Antibody Fv variants against an N-acetyltransferase domain-containing protein

Target sequence: MDIEIRKMTLEDVESTIELCNICFEESTDIAFAKETFQKYSDDENHIYLVGLKGNKIVAHLKITIIPTIYGEMATYAILNHVCVHPDYRREHYGTHLLDAAMNICKGKNVHSVELWSKNFRTAAHALYKKYGFIPQDAAYFKKVLD

Starting Fv, with the heavy and light chains each numbered sequentially: VH: QVQLQQSGADLVRPGASVKLSCTASGFTITDYLMHWVKQRPEQGLEWIGRIDPGNGNTKYAPKFQDKATLTADTSSNTAYLQLSSLTSEDTAVYYCGRGSNINSWGQGTTLTVSS VL: DIVMTQSQKLMSTSVGDRVSITCKASQIIDVDIAWYQQKPGQSPKPLIYLANTRHTGVPDRFTGSGSGTDFTLTINNVQSDDLADYFCLQLESDPYTFGAGTKLELK

Backbone model:
């Protein structure tokens, strides 16, 4: 395996945001990202992973762990911004990143891991299905607050 | 094939300085963080610090701040650990390592400081 | 500095046994821990990173567990080739710090 996976540090934030802006056509402000990351850096329920080829950040995801009091909704996690740099896209890097995320979640007694992926992201859907994610029969609703 | 080849064993006098080398093959050192670790039988492994050879930035453990200097020569693909004002406490095996998780290690260099 | 404590300096075992080597951090390091194996006259060999993820080529009988401050390296079905020193390393904050090591030897 030629990718190293570790937790993101403050020094990684700029490179990681640049990767995310490319992968998701976003324009996140780097100063704001650093400030937010540092504010919540001690919260063990927010885990940012980076995948490195050498010193270059080429893959990323965020894990958000959600404890619950409800018996049938045991502690679960949400994955966000799962991406691999376009120039480094191999099925293996996405799989390796997911493996690390699943291991962390298992070690923290997370029962299930969820994600959302826009309908047009067919390559990502193929990865998730091959990895074992099951599409859910449920509606997704979003309300923007001013 | 990733390999870190360290300089040979050295015997030096107290008060001297020494410069240990770690030459990389199978990768370019400007692409990776390079670490140095000290090992003594009774005190175990101690992280000395790291260097990013791409920009020259260094970080040292406080214990080694005034003892160690990390440098790199990109043209020779070699990282260096310089130890100054040697004492018997500096007698140890010194390893170089690659990557954020230190997942590749050199073979070690034995340094003996003896009067 | 974060102190990594391996409370057992020496553990005696037999081939086929299950062995647990512990490492305790002086403050929360979440999952930023790695485990290394070192045989006499050799450099450390990486085993586990991110608390429970095996490096490529490491046998399944090596497993890591824990998060926060209390961590364990478990070796199932110990082989003679597993007799070595084992070290934990925290990577949460500078300076990186190692545990003092646990030597695994045959009874």
């Amino acid at each position: 395996m030629d990718i190293e996976i570790r937790k993101m540090t403050l020094e990684d934030v700029e490179s990681t945001i640049e990767l995310c802006n490319i992968c998701f056509e976003e324009s996140t402000d780097i100063a704001f990202a650093k400030e937010t990351f540092q504010k919540y850096s001690d919260d063990e329920n927010h885990i940012y992973l980076v995948g490195l080829k050498g010193n270059k950040i080429v893959a990323h995801l965020k894990i958000t762990i959600i404890p619950t009091i409800y018996g049938e909704m045991a502690t679960y996690a949400i994955l966000n911004h799962v991406c691999v740099h376009p120039d480094y896209r191999r099925e293996h890097y996405g799989t390796h990143l997911l493996d690390a995320a699943m291991n962390i979640c298992k070690g923290k007694n997370v029962h299930s891991v969820e994600l959302w992926s826009k309908n047009f992201r067919t390559a990502a859907h193929a990865l998730y299905k091959k990895y074992g994610f099951i599409p859910q029969d449920a509606a997704y609703f979003k309300k923007v607050l001013d | 094939q990733v390999q870190l080849q360290q300089s040979g064993a050295d015997l030096v006098r107290p008060g001297a300085s020494v410069k240990l080398s770690c030459t990389a093959s199978g990768f370019t050192i400007t692409d990776y963080l390079m670490h140095w670790v000290k090992q003594r039988p009774e005190q175990g492994l101690e992280w000395i610090g790291r260097i990013d050879p791409g920009n020259g930035n260094t970080k040292y453990a406080p214990k080694f701040q005034d003892k160690a200097t990390l440098t790199a020569d990109t043209s020779s693909n070699t990282a260096y650990l310089q130890l100054s004002s040697l004492t018997s406490e500096d007698t140890a095996v010194y390893y170089c390592g690659r990557g954020s998780n230190i997942n590749s290690w050199g073979q070690g260099t034995t340094l003996t400081v003896s009067s | 500095d974060i102190v990594m404590t391996q409370s057992q300096k020496l553990m005696s075992t037999s081939v086929g046994d299950r062995v647990s080597i512990t490492c305790k951090a002086s403050q929360i390091i979440d999952v930023d821990i790695a485990w290394y194996q070192q045989k006499p006259g050799q450099s450390p060999k990486p085993l586990i990173y991110l608390a429970n993820t095996r490096h490529t080529g490491v046998p399944d009988r090596f497993t890591g567990s824990g998060s926060g401050t209390d961590f364990t390296l478990t070796i199932n079905n110990v082989q003679s080739d597993d007799l070595a020193d084992y070290f934990c390393l925290q990577l949460e904050s500078d300076p990186y710090t190692f545990g003092a090591g646990t030597k695994l030897e045959l009874k």

All structures and outcomes here reflect how a prediction model saw the interface, and none was measured in the laboratory.

1. The first mutant combined heavy N57K in CDR-H2 with heavy G99Y in CDR-H3. N57 had no lasting contact, and G99 only grazed target E4. The modelled interaction got stronger, and this mutant became the parent. Y99 packed against target I3, E4 and G54 and hydrogen-bonded to the backbone of D2, L52 and G54, although heavy S100 and N101 gave up some hydrogen bonds. K57 stayed clear of the target, so the likelier source of the gain was the tyrosine, bridging the N-terminus and the G54 loop.

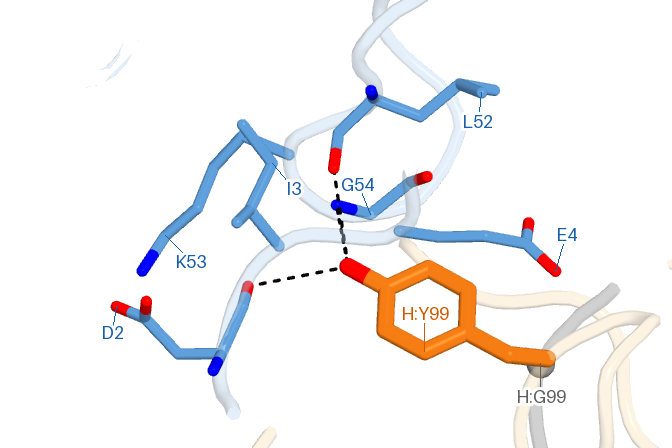
Heavy G99Y among target D2, I3, E4, L52 and G54, with the old side chain gray, the new one orange and the target blue. The close-ups each come from a single predicted structure, whose polar contacts are dashed; the text counts only contacts that most of the models share.

2. Heavy L33Q was paired with light D30R. L33 bonded through its backbone to target N55, while D30, in CDR-L1, formed salt bridges with target K7 and K108 and lay against E44. Predicted affinity decreased sharply. Q33 kept the backbone bond, but R30 lost both salt bridges, reached toward target S41 and D42, and brought positive charge near K7. The charge reversal was the probable cause.

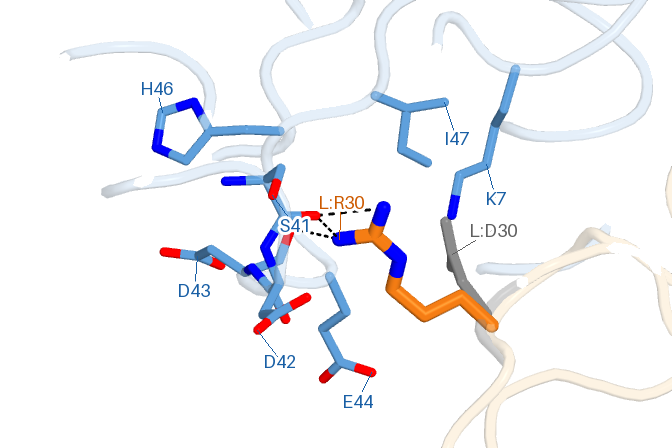
Light D30R near target K7, S41, D42 and E44.

3. Heavy D31E and Y32T altered CDR-H1, where D31 made main-chain hydrogen bonds with target N55 and Y32 rested on target G54. The mutant was far inferior by the score and could not be placed reliably. Threonine may be too small to cover the glycine as a flat ring does, but the changes were not tested separately.

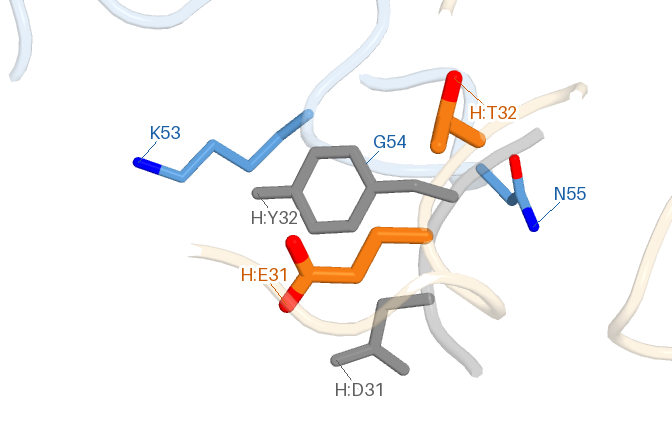
Heavy D31E and Y32T beside target K53, G54 and N55.

4. Next came heavy D52I, heavy Y99F and light D32E. In the parent, heavy D52 hydrogen-bonded to target N55, Y99 bridged the N-terminus and the G54 loop, and light D32 formed a salt bridge with target K7. The modelled interaction became much weaker, with no dependable pose. Isoleucine and phenylalanine lack hydrogen-bonding side chains, and glutamate extends the charge farther out, so any of these could have contributed.

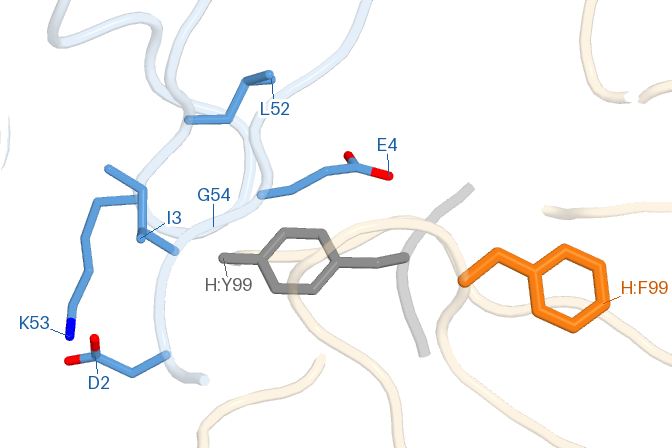
Heavy Y99F, overlaid on the parent's pose, with target D2, I3, E4, L52 and G54.

5. This mutant carried heavy N101H, heavy N103R and light L50V. N101 lay against target E4 and bonded to it through the backbone, heavy N103 brushed target I3, and L50, in CDR-L2, packed against target I5, R6, L49 and I104. Predicted affinity fell steeply, and the binding mode was uncertain. Valine may fall short of that largely hydrophobic patch, or the bulkier CDR-H3 residues may have disturbed their loop.

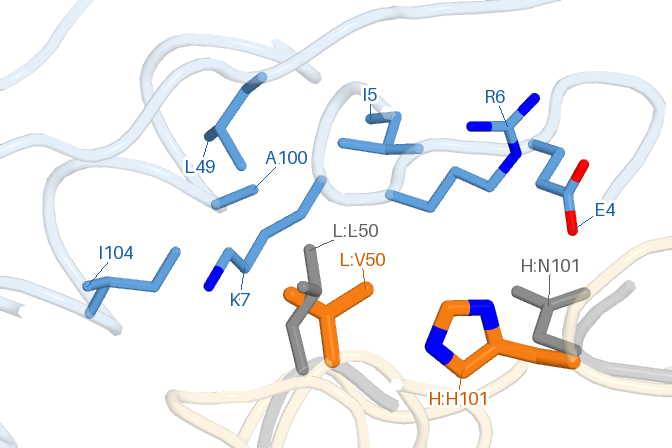
Light L50V and heavy N101H, overlaid on the parent's pose, with target E4, I5, R6, L49 and I104.

6. Heavy D31F, D52S and Y99W replaced the aspartates bonded to target N55 and the tyrosine lying over target I3, E4 and G54. By the score the result was far inferior, and no convincing complex emerged. Tryptophan is larger than tyrosine and places its polar group differently, which may suit the site poorly, though the changes around N55 could also have been responsible.

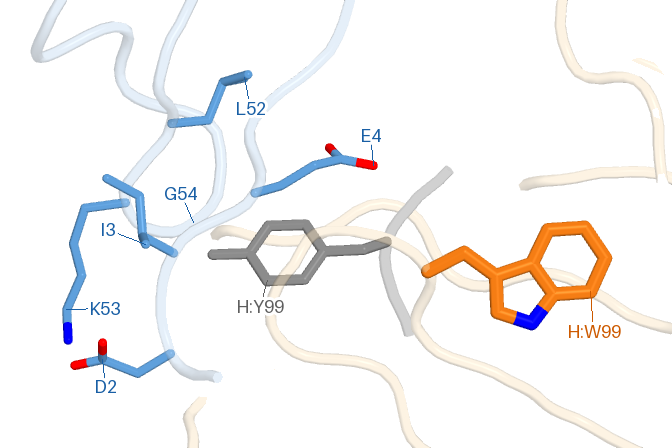
Heavy Y99W, overlaid on the parent's pose, with target D2, I3, E4, L52 and G54.

7. Heavy R98E was made together with light L50W. R98 lightly touched target M1 and D2, and L50 sat between the target's I5 strand and I104 helix. The modelled interaction weakened greatly, leaving the pose unresolved. Repulsion between E98 and target D2 is one plausible explanation, and crowding by the tryptophan is another.

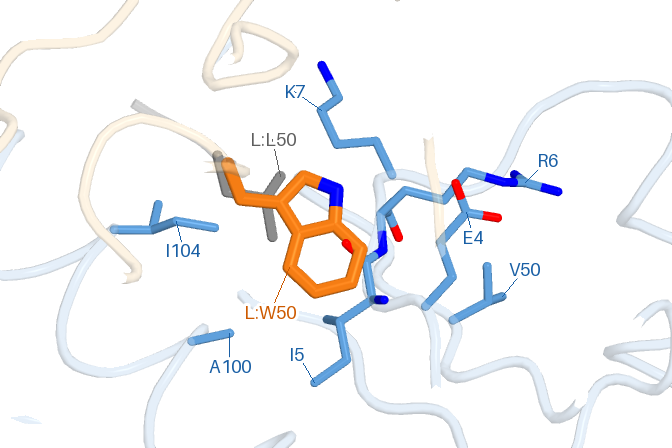
Light L50W, overlaid on the parent's pose, with target I5, R6, A100 and I104.

8. Heavy L33T was tried alone, at a CDR-H1 position where leucine engaged target N55 only through its backbone. Predicted affinity increased, and the mutant became the new parent. T33 kept that bond and added a side-chain hydrogen bond to N55, while light L50 lost touch with target L49. A short hydroxyl-bearing residue seems a better partner for the asparagine's amide than leucine was.

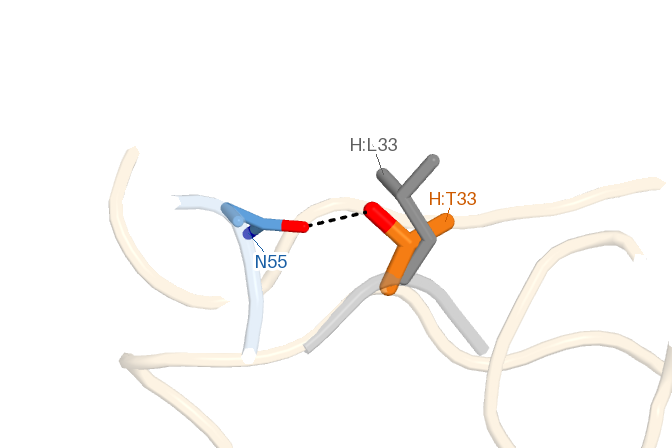
Heavy L33T next to target N55.

9. Heavy T30K, heavy N55K and light E92L lay outside the main contacts: T30 just reached target N55, and the others had no persistent partner. The mutant was superior by the score, and all three changes were carried forward. None of the new side chains touched the target consistently, so the contacts do not explain the gain. Each change made the Fv more positive, but any electrostatic benefit is conjecture.

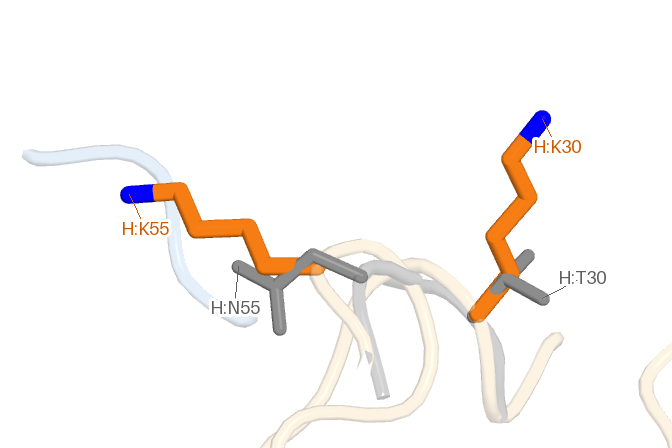
Heavy T30K and N55K, with no target residue near enough to be shown.

10. Heavy Y99R and N101Q were combined with light I28E. Y99 spanned target D2 to E4 and the G54 loop, N101 held target E4, and I28 packed against target E44. The modelled interaction got weaker. R99 still reached D2 and E4 but released I3, L52 and G54, and heavy R98 lost a salt bridge it had by now formed with D2. E28 put like charge beside E44. These losses apparently outweighed new bonds from Q101, heavy S100 and heavy K57 to target I5, E4, R6 and E11.

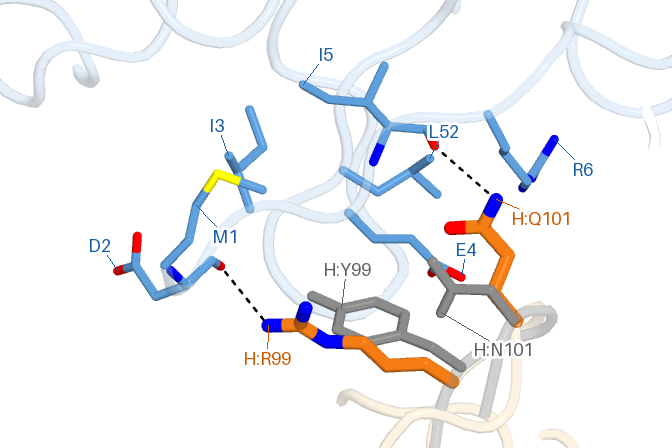
Heavy Y99R and N101Q with target D2, I3, E4, I5 and L52.

11. Heavy Y32F and light D30Y changed the ring covering target G54 and the aspartate paired with target K7 and K108. There was a large decrease in predicted affinity. F32 still packed on G54, whereas Y30 lay against target D42 and E44 without the salt bridges, and neighbouring light I28 and V31 lost their packing. Since both arginine and tyrosine at light 30 accompanied large losses, the missing negative charge is the likely common factor.

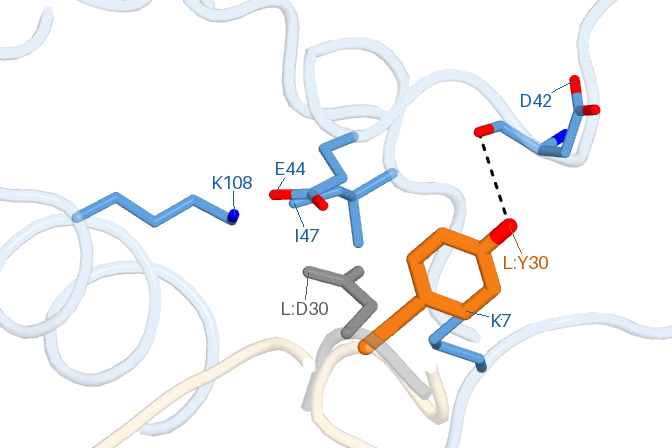
Light D30Y near target K7, D42, E44 and K108.

12. Heavy Y99S and S100T changed the CDR-H3 tyrosine packed on target I3, E4 and G54 and the adjacent serine, whose backbone bonded to E4. This pair was inferior by the score. S99 hardly reached E4, while T100 added hydrogen bonds to target E4 and R6, and heavy N101 bonded to the I5 backbone. The extra bonds probably made up for only part of what the tyrosine had supplied.

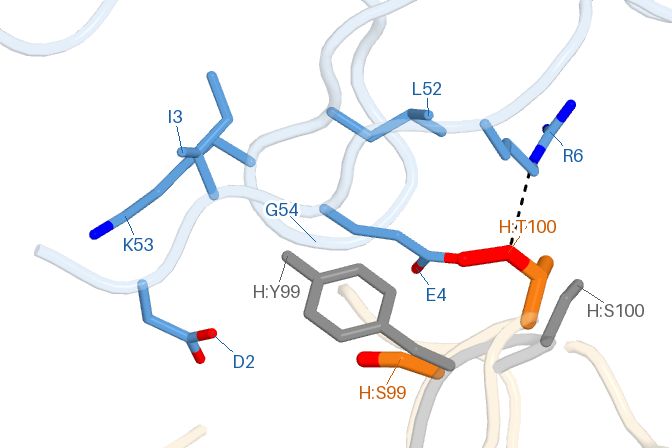
Heavy Y99S and S100T with target D2, I3, E4, R6 and G54.

13. Light I28F replaced the CDR-L1 isoleucine resting on target E44. Predicted affinity was essentially unchanged, and the parent was retained. F28 packed against the same glutamate, while light D30 no longer did. This peripheral position appears to accept a larger hydrophobic group without profiting from it.

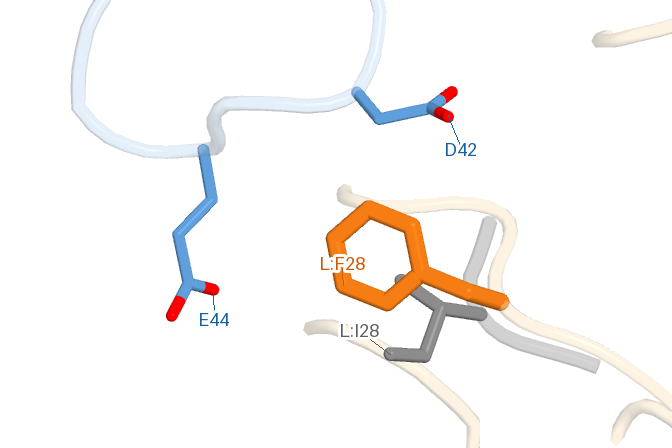
Light I28F beside target D42 and E44.

14. Heavy Y99L, on its own, exchanged the tyrosine linking target D2, I3 and E4 with L52 and G54 for an aliphatic residue. The modelled interaction got far weaker. L99 found no stable partner, heavy R98 lost its salt bridge to D2, and heavy S100 and N101 lost their backbone bonds to E4, with N101 bonding to target I3 and I5 instead. The tyrosine therefore seems to hold the surrounding CDR-H3 in register as well as making contacts of its own.

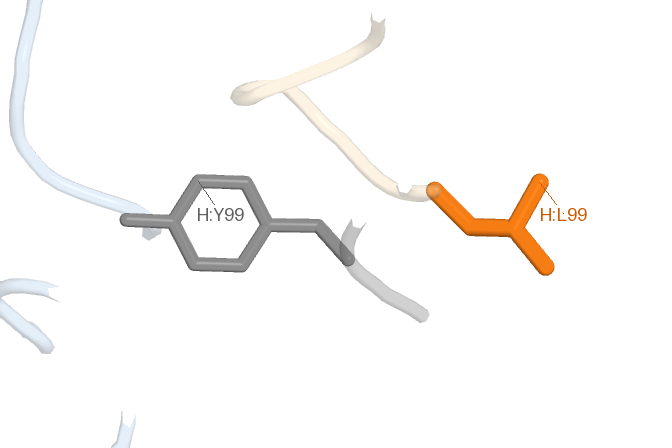
Heavy Y99L, with the parent overlaid on the mutant's pose and no target residue close enough to draw.

15. Heavy Y99F was paired with light L50I. Y99 hydrogen-bonded to the backbone of target D2, L52 and G54, and L50 packed against target I5, R6 and I104. Although both changes were conservative, the mutant was far inferior by the score and had no trustworthy pose. The loss of the tyrosine hydroxyl is a natural suspect, but isoleucine's branching may also have fitted badly.

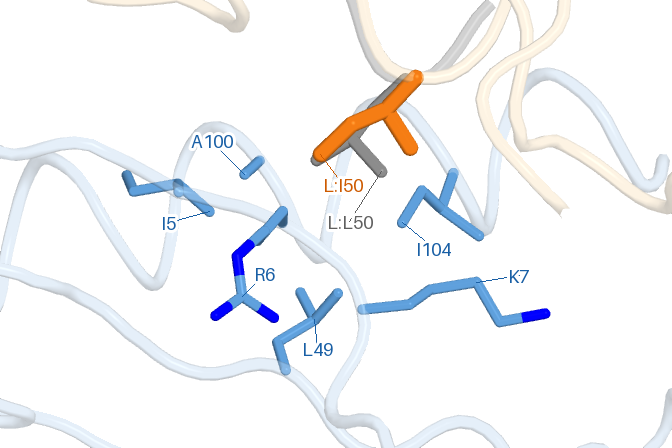
Light L50I with target I5, R6, L49, A100 and I104.

16. Heavy Y32L, heavy Y99D and light V31D changed the tyrosines flanking target G54 and a valine packed against target I104. Predicted affinity dropped markedly, and the Fv could not be positioned with confidence. Besides removing both rings, the changes would put one carboxylate near target D2 and E4 and another against a hydrophobic side chain, all plausibly unfavorable.

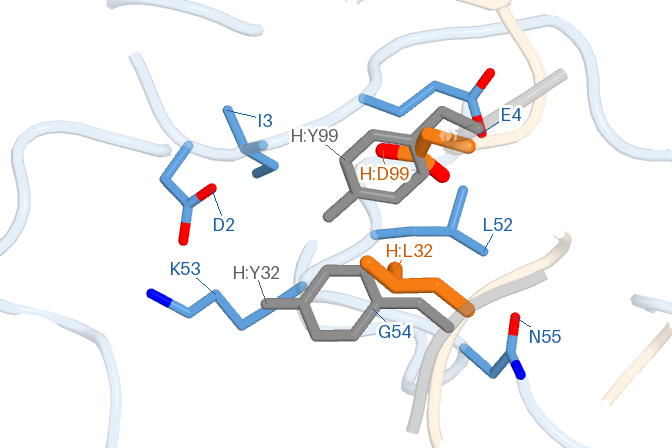
Heavy Y99D and Y32L, overlaid on the parent's pose, with target D2, E4, G54 and N55.

The best design was mutant 9, carrying heavy T30K, L33T, N55K, N57K and G99Y and light E92L. Its interface was confidently modelled, and its predicted affinity was far higher than that of the starting Fv.

Final sequence: VH: QVQLQQSGADLVRPGASVKLSCTASGFTIKDYTMHWVKQRPEQGLEWIGRIDPGKGKTKYAPKFQDKATLTADTSSNTAYLQLSSLTSEDTAVYYCGRYSNINSWGQGTTLTVSS VL: DIVMTQSQKLMSTSVGDRVSITCKASQIIDVDIAWYQQKPGQSPKPLIYLANTRHTGVPDRFTGSGSGTDFTLTINNVQSDDLADYFCLQLLSDPYTFGAGTKLELK

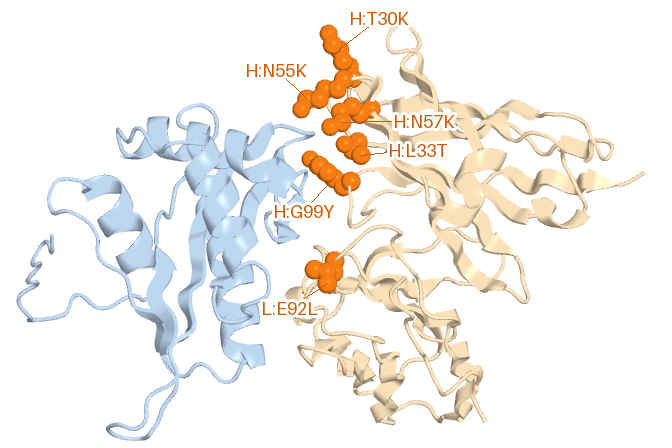
The final complex, with the target pale blue, the Fv pale orange and the side chains that differ from the start as orange spheres.

Against this target, the predictions most clearly favor tyrosine at heavy 99, offering a ring for target I3, E4 and G54 and a hydroxyl for the nearby backbone. Around it, heavy R98 pairs with target D2, and the backbones of heavy S100 and N101 hold E4. At the target's G54–N55 loop they favor a small hydrogen-bonding side chain at heavy 33, alongside heavy D31, D52 and an aromatic residue at heavy 32.

On the light chain, they favor aspartates at 30 and 32 facing the target's K7 and K108 patch, with hydrophobic V31, Y49 and L50 covering target I5 and I104. Light N52 and T53 hydrogen-bond to target N103 but were never varied, and light 28 tolerates either isoleucine or phenylalanine. The predictions argue against replacing heavy Y99 and, less directly because those changes came in combination, against removing the charge at light 30, reshaping light L50, or placing acidic residues beside target D2, E4 or E44.